An arginine sits just past the end of a helix on the target, a SnoaL-like domain-containing protein from Actinomycetes. The binder, a 119-residue nanobody, is modelled against that helix and the loops around it.

Target sequence: MTTETVRSDHHHHHHHHHLAITTFVSRFFRSLDVGKIDEAWAREYFTEDVRERTPIGDSEGRDAVLRHTVEALGRFARTQHMATDVVSEVTEGGAAAVVSCNALMTHVHHDGTVFTVGGHCRTELRRTPDGWRIRDTAVEVIWTQGRPPAGVGGQAE

Starting nanobody: QLQLVESGGGLVQAGGSLRLSCTASGRISLAGWFRQGPGKEREFVALIGWNNRIKYYADSVKGRFTISRDNAKNTLYLQMNSLKSEDTAVYYCAADRGLATFGDFFDYWGKGTRVTVSS

Co-folded model of the target and the binder:
């Protein structure tokens, strides 16, 4: 195997990972708004030891993230989560990745009023035999518009 | 003011099934089922969001119980299969009024329906 051949395989491997990561992020954001959010969803997107930090609370472990997600999203009639400007860096020889993106997260209350969050997501992924999974994620709020749900940020008391 | 009325409780043999209903006097948002066994504290059973896509279950009932809702009827359901003596309890439905506060408490509770599982 020549040096040129090894470098060519490396470039194809990196492009394949970046495409898979962008697809994964897109699927995850869509999954928050459509389809089922249950144990199968949690296994599809998160590692067992995942950590999640959001403006409405922190969660450790896949079961806690699932419960927190159900509590958070279940209070709205509809939501729309959009990720843009996805930047990824493959690390640990392809076993992990660091991903950042801008997020626009719109929530429709049952009375029809809207609450929107513009934010920045920083996420760490692990590669598993079944694909990429979230191991660590954090959302930083940049701006909001509209009426937030009651109790947002109450954990800082 | 929202009112919640549970029904469908009763006596059933272990391994049997029951379906509980909770009819609300108006629109409900985040909702769930809780239960209180003899001499025990009330415990969480299942949680459902605005529609049937978003659900969460306690470990003790996973695979045996199914929560669902019919928003046209303002009704919440709990299908209980493969019942065990440990499932004997008064079952309560709980809901928020759609302007719910974040947290693990609910503003509205039913009076409960008794489920007894005989061995």
């Amino acid at each position: 195997m020549t040096t040129e051949t090894v470098r060519s395989d490396h470039h194809h491997h990196h492009h394949h990972h970046h495409l898979a990561i962008t697809t994964f992020v897109s699927r995850f954001f869509r999954s928050l708004d459509v389809g089922k959010i249950d144990e199968a969803w949690a296994r599809e997107y998160f590692t067992e030891d995942v950590r999640e930090r959001t403006p409405i609370g922190d969660s450790e472990g896949r079961d806690a993230v699932l419960r927190h997600t159900v509590e958070a999203l279940g209070r709205f009639a509809r939501t729309q989560h959009m990720a843009t400007d996805v930047v990824s860096e493959v690390t640990e020889g392809g076993a992990a990745a660091v991903v950042s993106c801008n997020a626009l997260m719109t929530h429709v209350h049952h009375d029809g009023t809207v609450f929107t969050v513009g934010g920045h997501c920083r996420t760490e992924l692990r590669r598993t035999p079944d694909g990429w999974r979230i191991r660590d994620t954090a959302v930083e709020v940049i701006w909001t518009q509209g009426r937030p749900p009651a109790g947002v940020g109450g954990q800082a008391e | 003011q929202l009112q919640l009325v549970e029904s469908g409780g009763g006596l059933v043999q272990a391994g049997g099934s029951l379906r509980l209903s909770c009819t609300a006097s108006g629109r409900i948002s985040l909702a769930g089922w809780f239960r209180q066994g003899p001499g025990k504290e009330r415990e969480f059973v299942a949680l459902i969001g605005w529609n049937n896509r978003i659900k969460y279950y306690a470990d003790s009932v996973k695979g045996r119980f199914t929560i669902s809702r019919d928003n046209a009827k303002n009704t919440l359901y709990l299908q209980m299969n493969s019942l065990k003596s440990e499932d004997t309890a008064v079952y309560y439905c709980a809901a928020d009024r759609g302007l719910a506060t974040f947290g693990d408490f609910f503003d509205y509770w039913g009076k409960g329906t008794r489920v007894t599982v005989s061995s």

Every structure and every effect on binding here is a computational judgement of a predicted interface, not a measurement. Numbering runs sequentially along each chain and follows no antibody scheme. Each mutant is made from the parent, the best design so far, and compared with it.

## Mutant 1: F102P

Note on F102P, in CDR3: predicted binding goes up. The binder's Phe102 rests against target Ile56 and Arg75, whereas Pro102 keeps no lasting contact. Lost contacts do not explain a gain, but proline may stiffen the loop in a useful shape. F102P is carried forward.

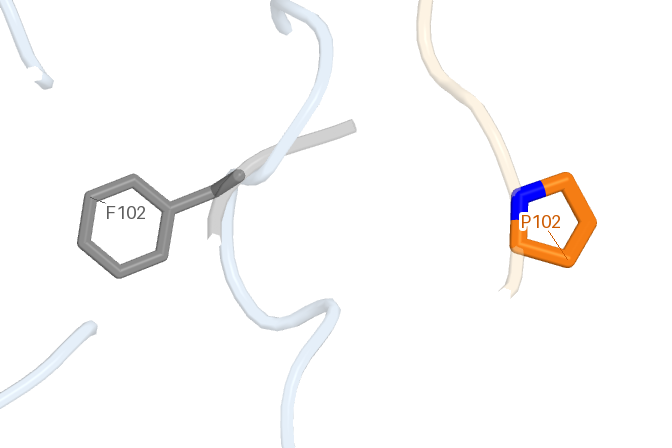
F102P, with the old side chain gray and the new one orange; target residues, blue in close-ups, are too distant to appear here. Here and below, any dashes link polar atoms that lie close in one sampled model; a bond that most other predictions lack is treated as absent in the text.

## Mutant 2: R53E

After R53E, in CDR2, the binder likely binds far more loosely. Its Arg53 hydrogen-bonds to the backbone of target Leu32, Asp33 and Gly35, lies along Asp33 to Gly35, and pairs backbones with Ile37. The mutant cannot be placed reliably. Backbone carbonyls need hydrogen-bond donors, which a glutamate side chain lacks, and this probably explains the loss. The parent stands.

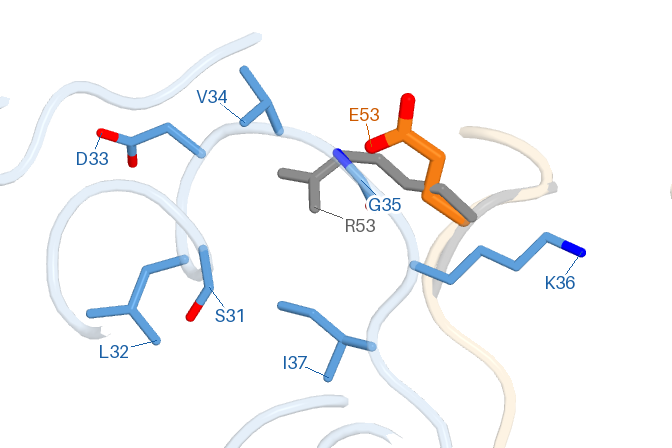
R53E, overlaid on the parent's pose beside target Ser31 to Ile37.

## Mutant 3: W50E and Y56W

As a result of W50E and Y56W, at either end of CDR2, much predicted affinity is lost. In the parent, Trp50 pairs backbones with target Gly74 and leans on Ala77 and His110. The binder's Tyr56 hydrogen-bonds to target Asp63 and nestles against Leu66, Arg67 and Val70. No dependable complex emerges for the mutant, and neither mutation can be blamed alone. Both are dropped.

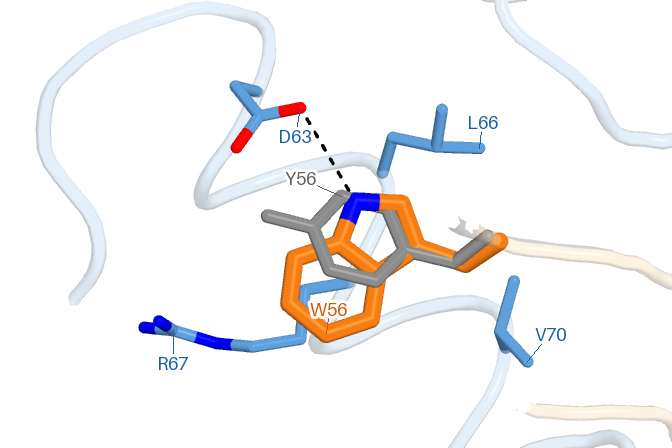
Y56W with target Asp63, Leu66, Arg67 and Val70.

## Mutant 4: L30E

What L30E produces, in CDR1, is far weaker predicted binding. The parent's Leu30 sits against target Glu71 and Arg75, while the mutant's position is uncertain. A carboxylate plausibly suits this spot poorly, since it removes nonpolar surface and brings like charge near Glu71. Leucine stays.

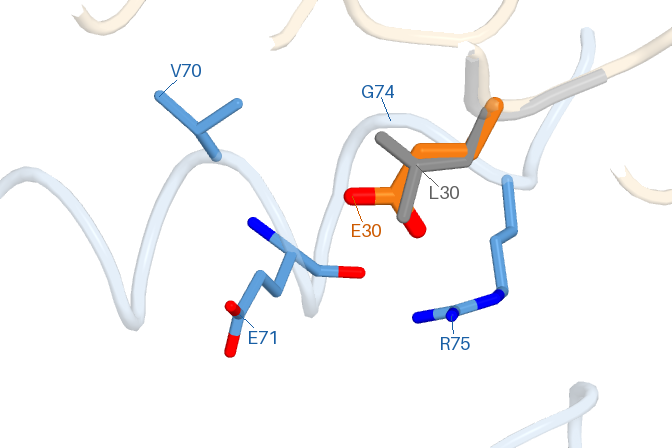
L30E, overlaid on the parent's pose near target Val70, Glu71, Gly74 and Arg75.

## Mutant 5: A100V

The modelled grip of the A100V mutant loosens. Alanine and valine at this CDR3 position both only graze target Ala150, so the contacts do not explain the drop. The branched side chain may fit the loop's conformation less well. The parent keeps Ala100.

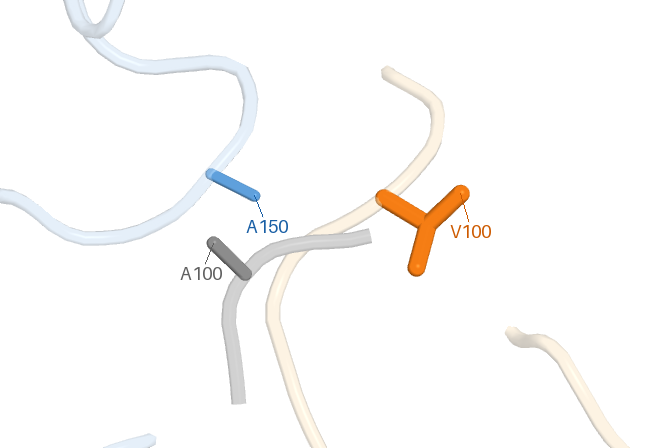
A100V beside target Ala150.

## Mutant 6: D104S

Bearing D104S in CDR3, the binder is predicted to bind much less strongly. Its Asp104 has no persistent partner on the target, yet the serine version finds no reliable placement. The contacts offer no reason, though the aspartate may support the loop from within. It is retained.

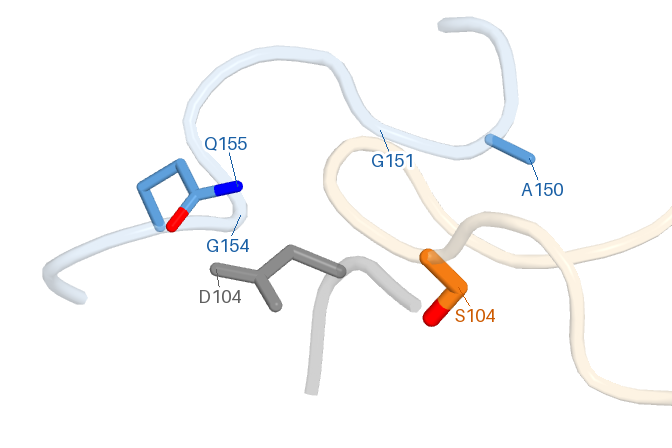
D104S, overlaid on the parent's pose with target Ala150, Gly151, Gly154 and Gln155.

## Mutant 7: L30I

Note on L30I: computed binding goes down. The binder's Ile30 meets the same target residues as leucine, Glu71 and Arg75. Because the two side chains share size and nonpolar character, the cost presumably comes from where they branch. The parent is unchanged.

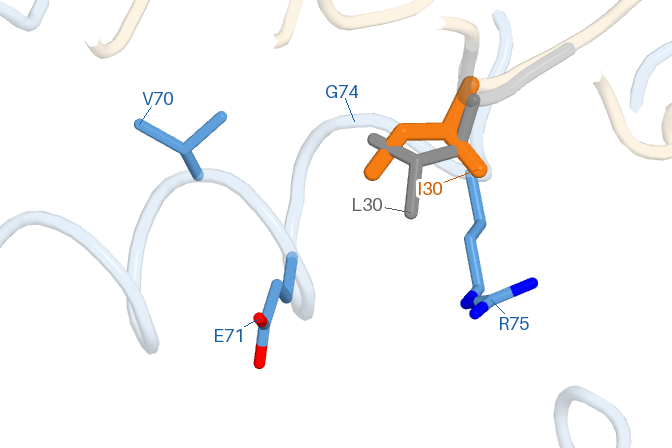
L30I against target Val70, Glu71, Gly74 and Arg75.

## Mutant 8: G49T

After G49T, at the start of CDR2, the binder likely binds much more loosely. Its Gly49 just brushes target Gly74, and with threonine the complex is no longer well defined. There may be no room for a side chain, or the loop may need glycine's backbone freedom. Glycine stays.

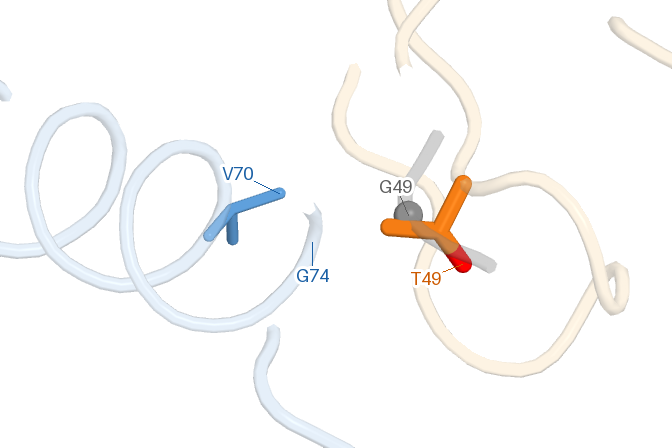
G49T near target Val70 and Gly74.

## Mutant 9: D96L

As a result of D96L, near the base of CDR3, predicted affinity falls steeply. The binder's Asp96 forms a salt bridge with target Arg75. Leucine cannot balance that positive charge, which may be why the mutant has no trustworthy binding position. The mutation is dropped.

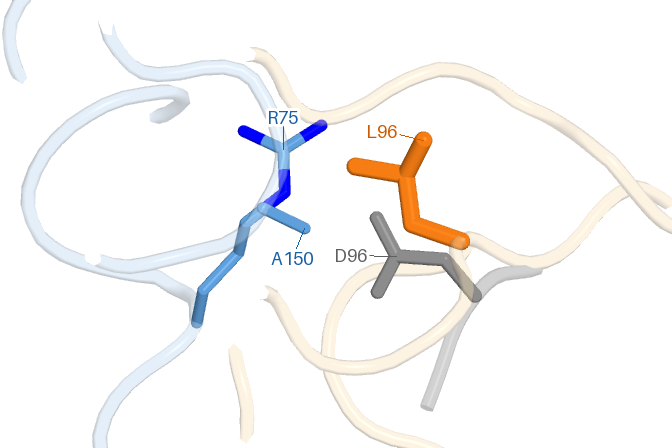
D96L, overlaid on the parent's pose with target Arg75 and Ala150.

## Mutant 10: L30W

What L30W produces is much weaker modelled binding. The fit of the binder's Leu30 against target Glu71 and Arg75 gives way to an unsettled complex, perhaps because the indole is too bulky. With glutamate and isoleucine also worse, the position appears to favor both leucine's shape and its lack of charge. The parent stands.

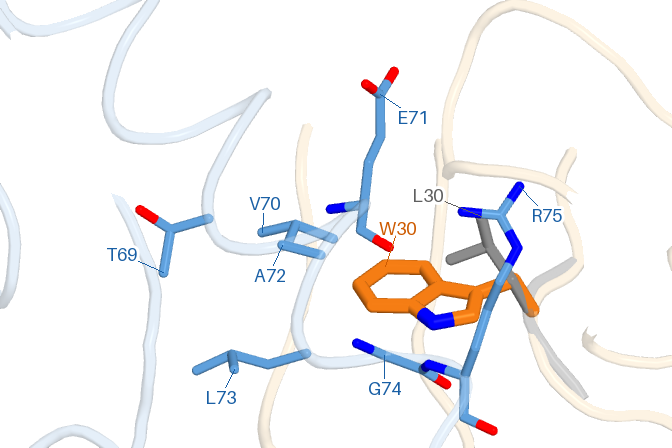
L30W, overlaid on the parent's pose along target Thr69 to Arg75.

## Mutant 11: K55T and R97T

With K55T in CDR2 and R97T in CDR3, the predicted grip on the target tightens. The binder's Thr55 keeps lysine's backbone pairing with target Ile37, and its Thr97 skims target His110 as arginine does. These unchanged contacts leave the gain unexplained. Shedding long, flexible, positive side chains may help, but the two effects cannot be separated. Both mutations enter the parent.

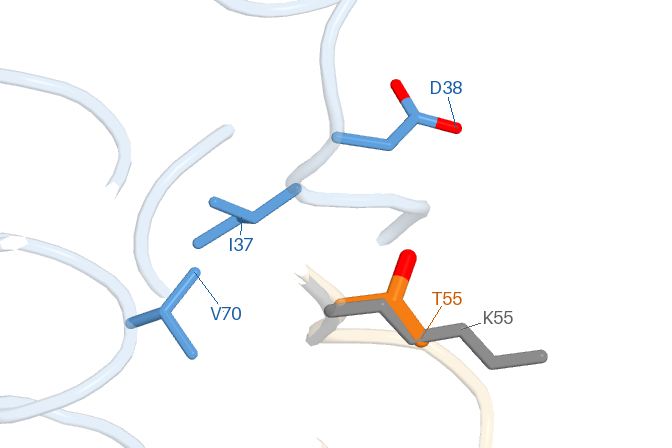
K55T with target Ile37, Asp38 and Val70.

## Mutant 12: S29A

Bearing S29A in CDR1, the binder is expected to bind about as strongly as before. Its Ser29 hydrogen-bonds to target His110 and the backbone of Arg75, while alanine only lightly meets Gly74 and Arg75. Those bonds seem to add little, possibly because they merely replace bonds to water. The parent keeps serine.

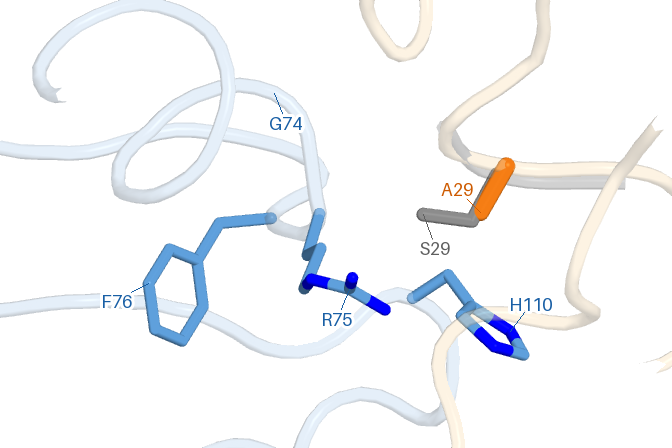
S29A beside target Gly74, Arg75, Phe76 and His110.

## Mutant 13: F105G

Note on F105G, in CDR3: predicted binding goes up. The binder's Phe105 holds no regular contact with the target, and Gly105 comes just within reach of target Arg75. So faint a contact is an unlikely cause, and removing the ring may instead let the loop settle better. F105G is carried forward.

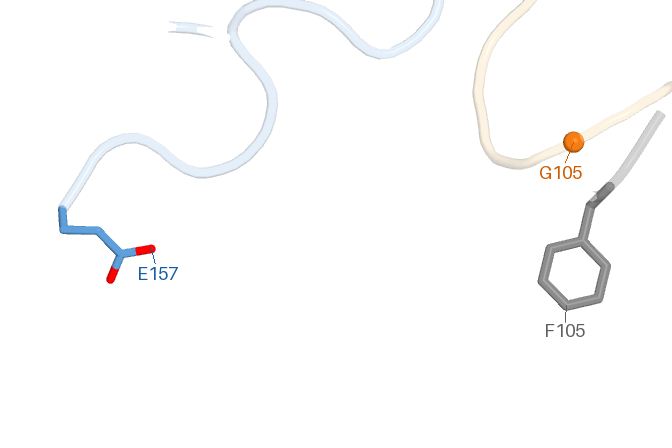
F105G with target Glu157.

## Mutant 14: Y56Q and T97H

After Y56Q and T97H, the binder likely binds far more loosely. Its Gln56 still meets target Leu66 and Arg67, but loses tyrosine's packing against Asp63 and Val70, and its hydrogen bond shifts to the Asp63 backbone. The binder's His97 loses threonine's slight contact with target His110.

Elsewhere, binder Tyr57 gains packing and a backbone hydrogen bond with target Glu39. Binder Arg27 loses its hydrogen bond to target His110, and binder Leu30 and Leu47 lift off target Gly74 and Glu71, respectively. This suggests a shift of the whole interface, which cannot be assigned to either mutation. Neither is kept.

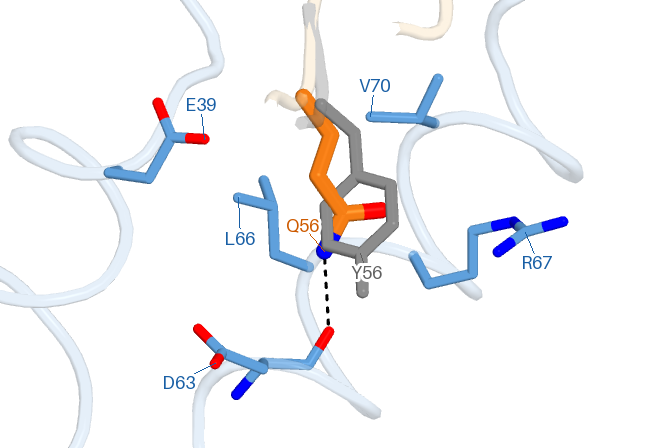
Y56Q among target Glu39, Asp63, Leu66, Arg67 and Val70.

## Mutant 15: W50S

As a result of W50S, in CDR2, predicted affinity is gained. The binder's Ser50 keeps the backbone pairing with target Gly74. It trades tryptophan's packing against target Ala77 and His110 for hydrogen bonds to His110 and the backbone of Gly74 and Phe76. A small hydroxyl seems to suit the exposed backbone at this helix end better than a large ring. Binder Asp96 loses packing against target Arg75, though their salt bridge remains. W50S joins the parent.

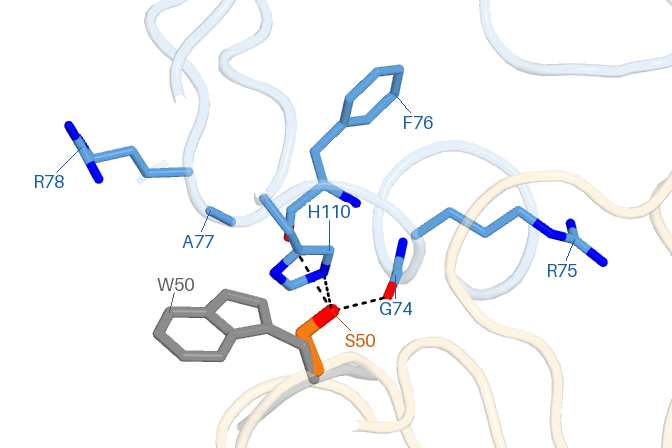
W50S beside target Gly74 to Arg78 and His110.

## The resulting design

The best design overall is mutant 15, which carries W50S, K55T, R97T, F102P and F105G. It is predicted to bind far better than the start, and its interface is modelled with confidence.

Final sequence: QLQLVESGGGLVQAGGSLRLSCTASGRISLAGWFRQGPGKEREFVALIGSNNRITYYADSVKGRFTISRDNAKNTLYLQMNSLKSEDTAVYYCAADTGLATPGDGFDYWGKGTRVTVSS

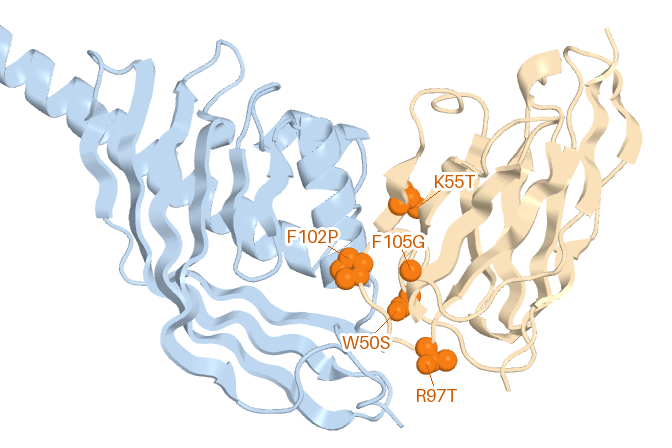
The whole final complex, with the target pale blue, the binder pale orange and the side chains that differ from the start as orange spheres.

## What the target wants

The predictions favor a binder that satisfies the target's exposed backbone. Binder Arg53 donates hydrogen bonds along target Ser31 to Gly35, and a small hydroxyl at binder position 50 serves the helix end at Gly74. Binder positions 53 and 55 pair with target Ile37 through their main chains.

Along the target helix from Asp63 to Gly74, the models favor well-fitted nonpolar and aromatic side chains: the binder's Leu30, Leu47, Ile54 and Tyr56. Only Leu30 is tested alone among these, although both double mutants that replace Tyr56 fare far worse. Target Arg75 takes an acidic partner, binder Asp96, plus backbone hydrogen bonds from binder Ala100 and Thr101. Nearby in CDR3, proline at 102 and glycine at 105 are preferred to phenylalanine.

In the binder, the predictions argue against an acid at 53, a hydrophobe in place of Asp96, added charge, bulk or different branching at 30, and branched side chains at 49 or 100. They also favor keeping Asp104, despite its lack of a lasting target contact.